A helical minibinder against a bacterial exonuclease domain

The target was an exonuclease domain-containing protein from Pseudomonadota, of which the sequence used may be a single domain. Its site spanned loops, helices and strands, with aromatic and other nonpolar side chains lying among many acidic ones.

Target sequence: MHHTDTPIIIDIEASGFGRGSYPIEIGVALADGSRHCYLVAPARSWKHWDPDAEKIHGISRDLLSTYGRAVSDVAWRLNELLRQRTVYSDAWSFDMSWIGKLFDAANIRQSFRVADLTELIDESQMARWRDMKDAVAAELGMQRHRASGDARILQETWRRLHQRAA

Starting binder, 78 residues in three helices: DEMREISALFEEWLDIYDAYRRGEDVEEALRSLVRKAKRAADAARRRLRRGEGSRILYQAARGIAIIAERLLERVLRR

The two are predicted to dock like this:
């Protein structure tokens, strides 16, 4: 078992999926299996909030205002956690946009790289990816920190598909 | 033609998302879109293996499939 070879996964929940959407919850699964979750209080200029968006991510505006960290605090914490590392994302095109919005609003230079998780998945593994992900999700169940739970599911899926029979 | 297909899928996603925001029932449309986006992503990946494809188009199709499936899961849970 190669815990040090296990990819670091980042996953993001956003205010919605349309134009003007922004990150509201960021989850990270580190190579050692630890999980980190950051709830983001929206930047003052982030005005797009659709009452129905809560049905998508299950996170209310009140939850964000009560427990969310300032954008600059989240960006700083991500830089400290991930400094100079490459982290991997499943929905890369969407996650890159949301991460960029976070760091732009924070006015802090991003110190880590986000790469496409599919770069770490060969064709035989991709063919089995969906079934393995579903099995892992069922086994791990619902997690209280949904973005970090999704990140852990992706990481465990990768790990199981890279295990070799002894 | 691949770009045209994937652009059409993205437009369909935006339409479905707007309908969802209006409170419309989007379950069947989402199921259809997820299937189409997965097929487009699979085709795009095969083209990449042959040296004929675009990684950006693959990533776009895959992103649509993932995000549409996330919304579908939420719709089914209520």
């Amino acid at each position: 078992m190669h815990h040090t070879d296990t990819p670091i996964i980042i996953d993001i929940e956003a205010s919605g999926f349309g134009r003007g959407s922004y990150p509201i919850e960021i989850g990270v699964a580190l190579a050692d299996g630890s999980r980190h979750c950051y709830l983001v209080a929206p930047a003052r200029s982030w005005k797009h909030w659709d009452p129905d968006a809560e049905k998508i991510h299950g996170i209310s505006r009140d939850l964000l205002s009560t427990y969310g960290r300032a954008v600059s605090d989240v960006a700083w914490r991500l830089n400290e956690l991930l400094r100079q590392r490459t982290v991997y994302s499943d929905a890369w095109s969407f996650d890159m946009s949301w991460i960029g919005k976070l760091f732009d609003a924070a006015n802090i230079r991003q110190s880590f790289r986000v790469a496409d998780l599919t770069e770490l998945i060969d064709e035989s593994q991709m063919a089995r990816w969906r079934d393995m992900k579903d099995a892992v999700a069922a086994e791990l169940g619902m997690q209280r920190h949904r973005a970090s739970g999704d990140a852990r599911i992706l990481q465990e899926t990768w790990r199981r598909l890279h295990q070799r029979a002894a | 033609d691949e770009m045209r297909e994937i652009s059409a899928l993205f437009e369909e996603w935006l339409d479905i998302y707007d309908a969802y925001r209006r409170g419309e029932d989007v379950e069947e449309a989402l199921r259809s879109l997820v299937r189409k986006a997965k097929r487009a992503a699979d085709a795009a990946r095969r083209r990449l293996r042959r040296g004929e494809g675009s990684r950006i188009l693959y990533q776009a199709a895959r992103g649509i499939a993932i995000i549409a499936e996330r919304l579908l899961e939420r719709v089914l849970r209520r």

All structures and binding outcomes described here were computed predictions, and none was measured in an experiment.

In the starting model, binder helix 1 lay against target Phe17 and Asp50, helix 2 reached target Glu123 and Met126, and helix 3 ran from target Asp116 past Ala91 and Phe94 to Ile56. Each variant was made from, and compared with, the best design so far, called the incumbent. Replacements always refer to the binder.

The first variant was p.Arg22Tyr/p.Lys38Glu/p.Gly63Met. Binder Arg22 had no persistent contact, Lys38 sat near the like-charged target Arg130, and Gly63 grazed target Ser93 and Phe94. The combination was predicted to impair binding severely, and the binder could not be placed reliably. Methionine may have been too large for the space over the target, although its effect was not isolated.

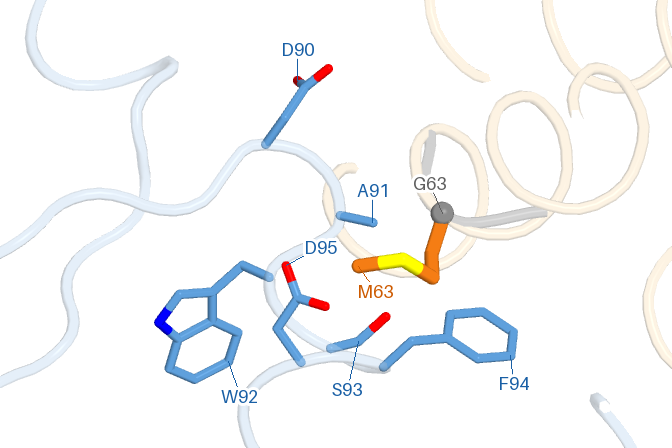
The replacement p.Gly63Met is laid onto the earlier pose near target Ser93 and Phe94, with the old side chain gray, the new one orange and target residues blue. Here and below, any dashes link polar atoms that lie close in one sampled model; the text follows the consensus of the predictions, so the two can differ.

In p.Arg45Gln/p.Ile67Val/p.Leu71Phe, the original arginine had formed a salt bridge with target Glu123, the isoleucine had rested on target Phe17 and Phe94, and the leucine on target Ile56. This variant was a poorer predicted binder. Its position was uncertain, and either the lost charge or the reshaped nonpolar surface could have been responsible.

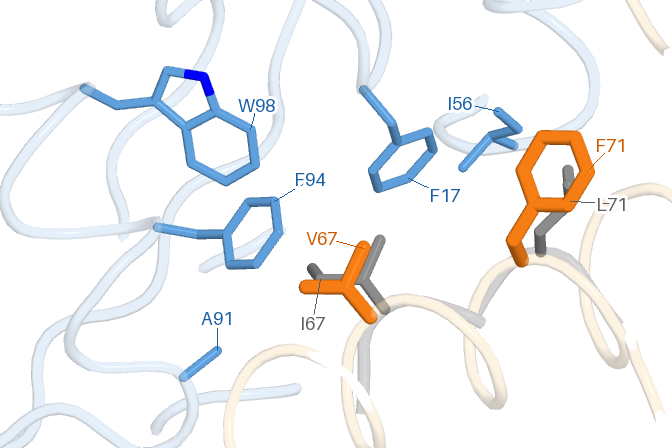
The replacements p.Ile67Val/p.Leu71Phe are shown with target Phe17, Ile56 and Phe94.

The variant p.Arg45Ile/p.Arg62Ala/p.Ile66Arg changed the same arginine and two residues of helix 3: Arg62, paired with target Asp90, and Ile66, seated against target Asp90 and Ala91. It was computed to be highly unfavorable, and no dependable complex emerged. An arginine at position 66 apparently could not make up for the salt bridges and packing that were removed.

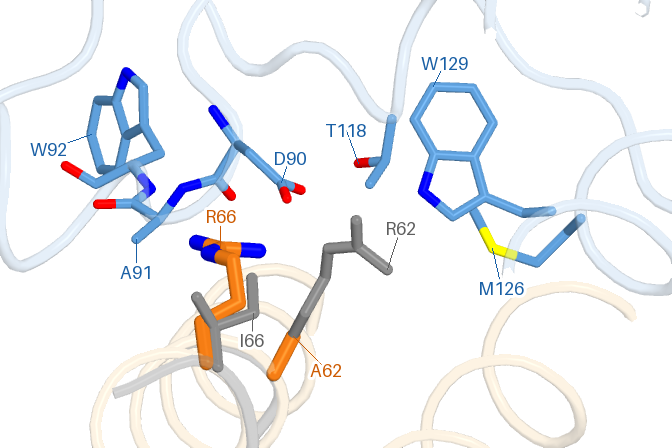
The replacements p.Arg62Ala/p.Ile66Arg are laid onto the earlier pose beside target Asp90, Ala91 and Thr118.

Near the end of helix 3, p.Arg74Tyr replaced a residue that had paired with target Glu13, touched target Lys55, Ile56 and His57, and hydrogen-bonded to the backbone there. The replacement was predicted to improve binding, and the variant became the incumbent. Tyrosine gave up the polar bonds but stayed against target Lys55 and Ile56, while binder Arg55 and Arg70 gained contact with target Glu119 and Phe17, respectively. A ring probably suited this patch better than a flexible cation, since exposed salt bridges often contribute little in water.

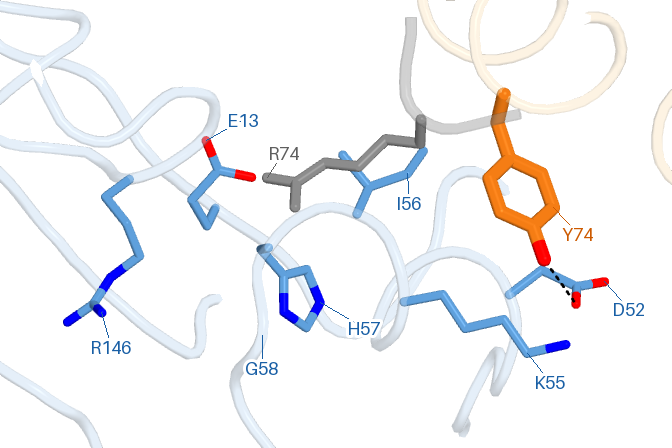
The replacement p.Arg74Tyr is shown with target Glu13, Lys55, Ile56 and His57.

Next, p.Ile66Thr altered only the residue lying on target Asp90 and Ala91. Predicted binding was greatly diminished, with no trustworthy placement of the binder. Threonine branches like isoleucine but is smaller and polar, which suggested that a nonpolar filling mattered here.

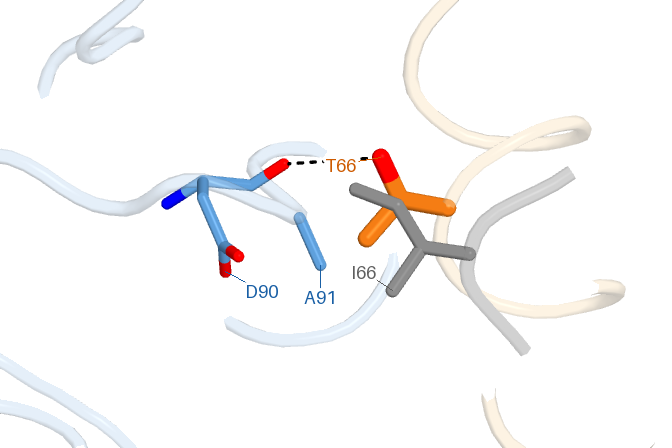
The replacement p.Ile66Thr is shown with target Asp90 and Ala91.

With p.Tyr58Lys, a helix 3 ring that had leaned on target Thr118 gave way to a cation. This was predicted to impair binding. The lysine made a salt bridge to target Asp116 and a hydrogen bond to Thr118, but binder Arg55 shifted its pairing from target Asp116 to Glu119, and binder Arg62 lost its bond to the backbone of target Asp90. The new charge seemed to compete for an acid that already had a partner.

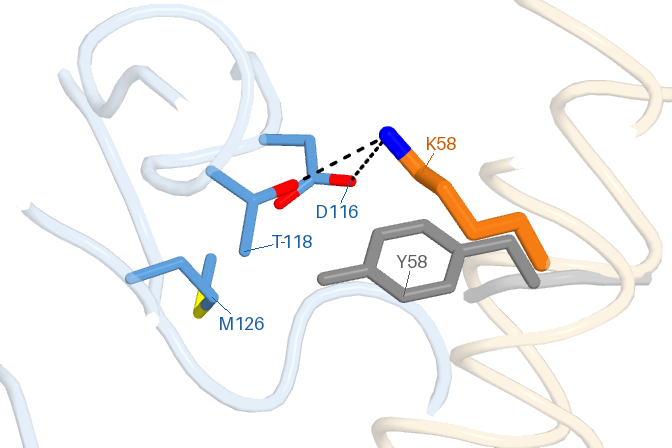
The replacement p.Tyr58Lys is shown with target Asp116, Thr118 and Met126.

The variant p.Lys36Arg/p.Arg62His exchanged a lysine with no lasting target contact and the arginine that engaged both the side chain and backbone of target Asp90. The pair was computed to be unfavorable. Binder Arg36 also found no steady partner. His62 kept the backbone bond and its contact with target Thr118 but lost the salt bridge, and binder Arg55 lost its own to target Asp116. The likelier cause was histidine, which is shorter than arginine and mostly neutral.

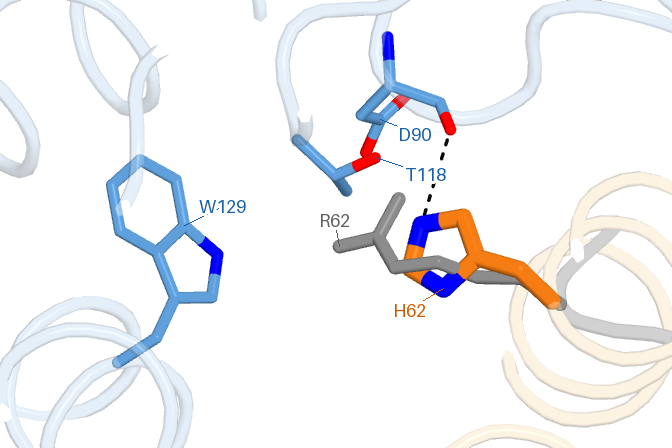
The replacement p.Arg62His is shown with target Asp90, Thr118 and Trp129.

The replacement p.Tyr58Phe removed just the hydroxyl from the ring on target Thr118. Predicted binding was essentially unchanged, and the incumbent stayed. Phenylalanine kept that contact, though binder Arg55 no longer touched target Glu119. The ring therefore appeared to be the useful part of the tyrosine.

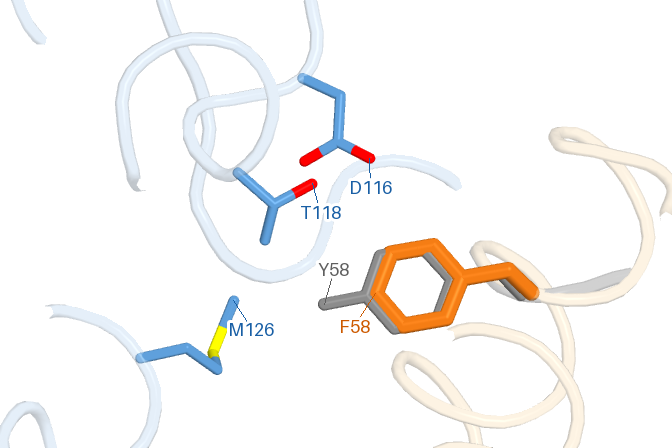
The replacement p.Tyr58Phe is shown with target Asp116, Thr118 and Met126.

Then came p.Tyr20Val/p.Arg55His. In the incumbent, binder Tyr20 hydrogen-bonded to target Asp52, while Arg55 paired with target Asp116 and also engaged Thr118 and Glu119. The result was a far poorer predicted binder that lacked a well-defined pose. Polar links at opposite ends of the site had probably been weakened together.

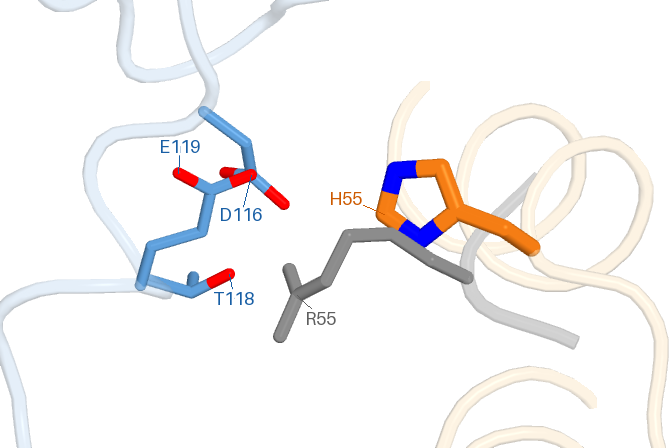
The replacement p.Arg55His is shown with target Asp116, Thr118 and Glu119.

The variant p.Arg55Asn changed that partner of target Asp116 alone. It was predicted to diminish binding sharply, and the arrangement of the complex was again doubtful. A short, neutral amide presumably offered neither the reach nor the charge for this acidic patch.

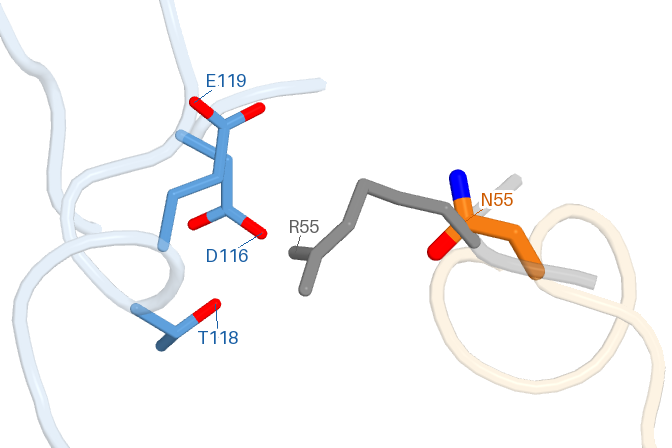
The replacement p.Arg55Asn is shown with target Asp116, Thr118 and Glu119.

In p.Ile66Phe, the side chain against target Asp90 and Ala91 grew while remaining nonpolar. The change was computed to be strongly unfavorable and left no reliable docking. Taken with the threonine result, this implied a space selective for size and shape as well as nonpolar character.

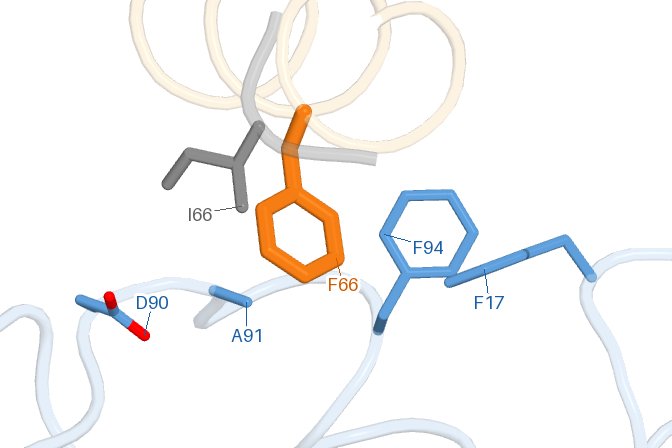
The replacement p.Ile66Phe is shown with target Phe17, Asp90, Ala91 and Phe94.

The variant p.Leu14Phe/p.Lys38Arg/p.Gly63Ser involved all three helices. The leucine had touched target Arg19, the lysine had been near target Arg130, and the glycine had only brushed target Ser93 and Phe94. The set was predicted to boost binding greatly and was carried forward. Binder Ser63 fitted against target Ala91, Ser93 and Phe94 and hydrogen-bonded to the backbone of target Trp92 and Ser93. Binder Phe14 covered target Gly18 and Arg19, binder Phe10 and Trp13 gained contact with target Phe94, and binder Arg38 still faced a like charge. A small polar group at the center and broader packing by helix 1 may both have helped.

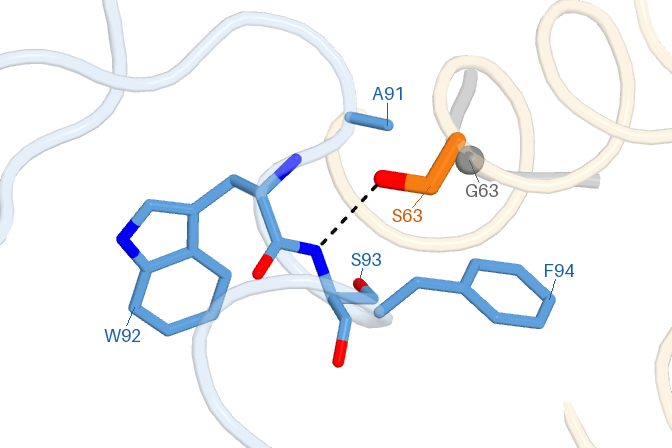
The replacement p.Gly63Ser is shown with target Ala91, Trp92, Ser93 and Phe94.

In p.Trp13Phe/p.Gln59Ala, the tryptophan had lain on target Phe17 and Phe94, bonding to the backbone of the former, and the glutamine on target Trp92 and Asp116, bonding to the latter. This was a much better predicted binder and became the incumbent. Both smaller residues kept their packing partners without the hydrogen bonds. Binder Arg55, Ile56 and Leu71 gained packing against target Asp116, Trp92 and Phe17, respectively. Reduced bulk may have let the helices settle closer, but neither replacement could be credited alone.

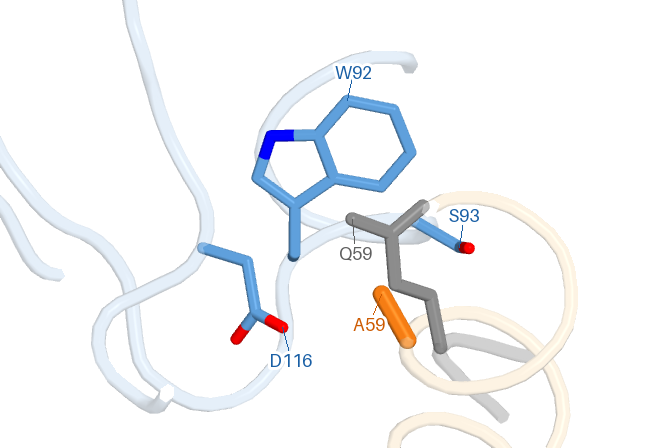
The replacement p.Gln59Ala is shown with target Trp92, Ser93 and Asp116.

The replacement p.Leu71Gln put an amide where leucine had touched target Phe17. It made no appreciable difference to predicted binding and was not retained. Glutamine still met that ring, and nearby contacts shifted, with binder Tyr17 losing its bond to the target backbone. Position 71 seemed to tolerate some polarity.

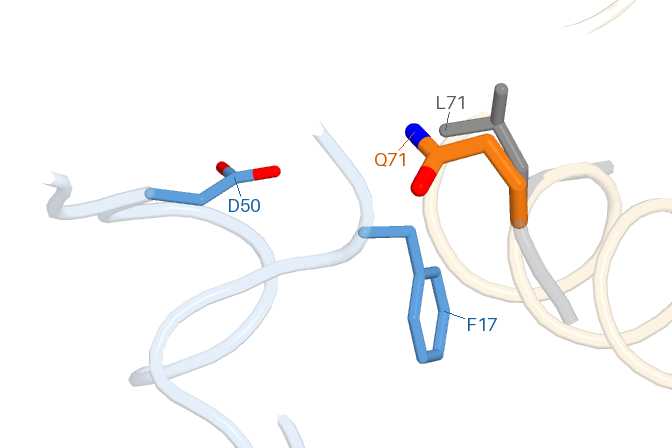
The replacement p.Leu71Gln is shown with target Phe17 and Asp50.

With p.Tyr74Trp, a larger ring replaced one that by then contacted target Phe17, Asp52, Ala53 and Ile56. The exchange was computed to be about neutral, so tyrosine stayed. Tryptophan touched the same residues, suggesting that either ring covered the patch adequately.

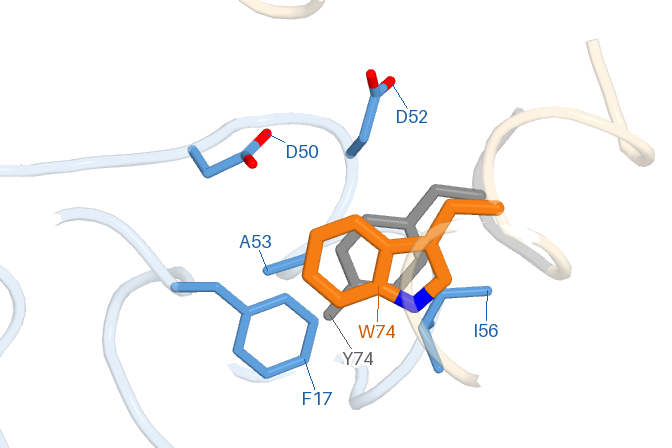
The replacement p.Tyr74Trp is shown with target Phe17, Asp52, Ala53 and Ile56.

The variant p.Tyr20Lys/p.Ser63Gly changed the tyrosine bonded to target Asp52 and the serine bonded to the backbone of target Trp92 and Ser93. Together they were predicted to diminish binding. Lysine formed salt bridges with target Asp50 and Asp52, whereas glycine scarcely reached the target and made none of the serine's hydrogen bonds. This was consistent with a useful role for the serine, though losing the tyrosine could also have mattered.

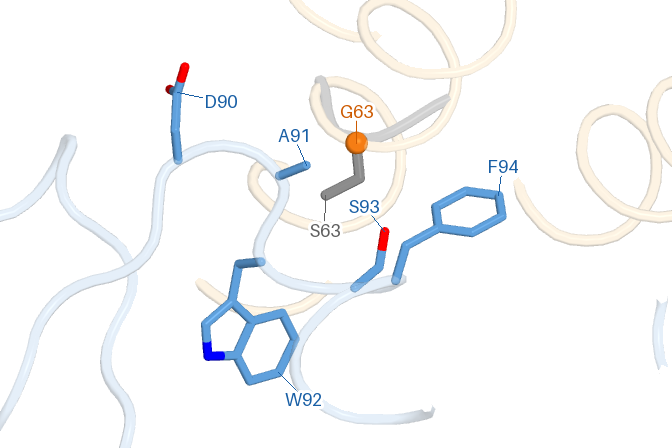
The replacement p.Ser63Gly is shown with target Ala91, Trp92, Ser93 and Phe94.

In p.Tyr17Glu/p.Arg21Pro/p.Arg45Tyr, binder Tyr17 had engaged target Phe17, Gly18, His48 and Asp50, binder Arg21 had met target Trp49 and Asp50, and binder Arg45 had held target Ile121, Glu123 and Met126. Predicted binding was heavily impaired. The glutamate bonded to the backbone of target Gly18 but brought negative charge near target Asp50, the proline made no stable contact, and the new tyrosine merely rested on target Glu123. Repulsion, a lost salt bridge and proline's tendency to disturb helices were all plausible contributors.

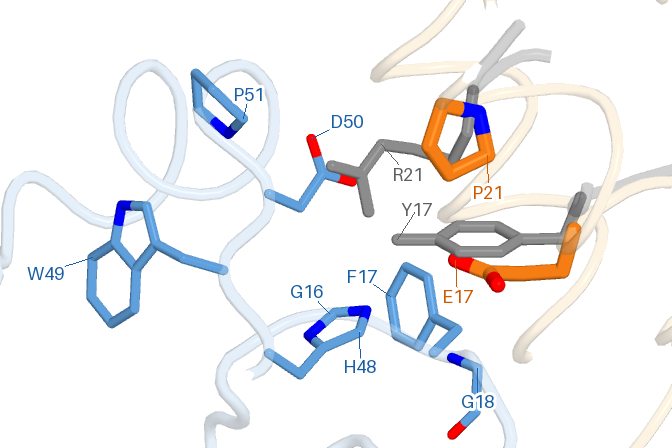
The replacements p.Tyr17Glu/p.Arg21Pro are shown with target Phe17, Gly18, His48, Trp49 and Asp50.

The variant p.Phe14Val/p.Ala59Glu/p.Ser63Pro altered the ring over target Gly18 and Arg19, the alanine against target Trp92 and Asp116, and the serine bonded to the target backbone. It was computed to be very unfavorable. Valine hardly reached target Arg19, glutamate sat close to the acidic target Asp116 and Glu119, and proline touched target Ala91 and Phe94 without hydrogen bonding. Binder Phe10 also lost contact with target Phe94. Each replacement may have carried a cost.

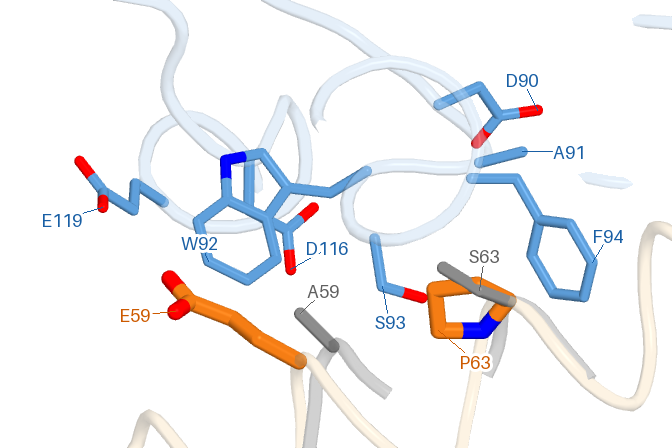
The replacements p.Ala59Glu/p.Ser63Pro are shown with target Trp92, Ser93, Phe94, Asp116 and Glu119.

The best design overall carried p.Trp13Phe/p.Leu14Phe/p.Lys38Arg/p.Gln59Ala/p.Gly63Ser/p.Arg74Tyr. It was a far better predicted binder than the starting design, and its interface was modelled with confidence.

Final sequence: DEMREISALFEEFFDIYDAYRRGEDVEEALRSLVRKARRAADAARRRLRRGEGSRILYAAARSIAIIAERLLEYVLRR

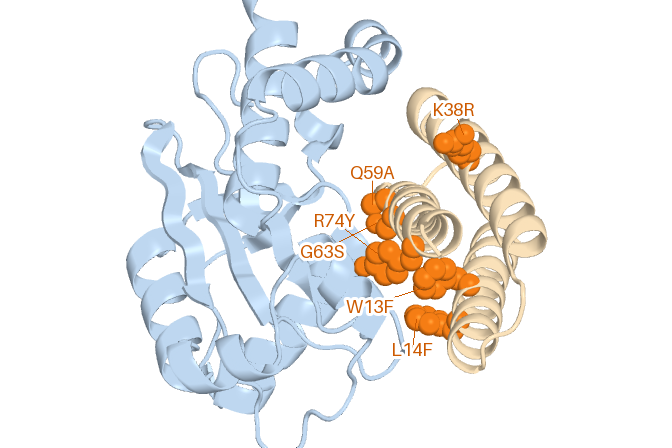
The whole final complex is shown with the target pale blue, the binder pale orange and the side chains that differ from the start as orange spheres.

The predictions favored a binder whose third helix fitted closely across target Asp90 to Phe94, with arginines reaching the surrounding acids. Single replacements gave the clearest preferences: arginine at binder position 55 for target Asp116, isoleucine at 66 over target Asp90 and Ala91, tyrosine or phenylalanine at 58 on target Thr118, and tyrosine or tryptophan at 74 against target Ile56. Binder position 71 accepted leucine or glutamine.

Combined replacements supported, less directly, small residues in the middle of the binder's face, Ala59 and the hydrogen-bonding Ser63, and phenylalanines at binder positions 13 and 14 over the target loop from Phe17 to Arg19. They also favored keeping binder Arg62 and Arg45 for target Asp90 and Glu123, and binder Tyr17, Tyr20 and Arg21 around target Asp50 and Asp52. The predictions argued against variants that placed acids at binder positions 17 or 59, methionine or proline at 63, proline at 21, a smaller polar or bulkier aromatic residue at 66, or a lysine at 58 that could compete with binder Arg55.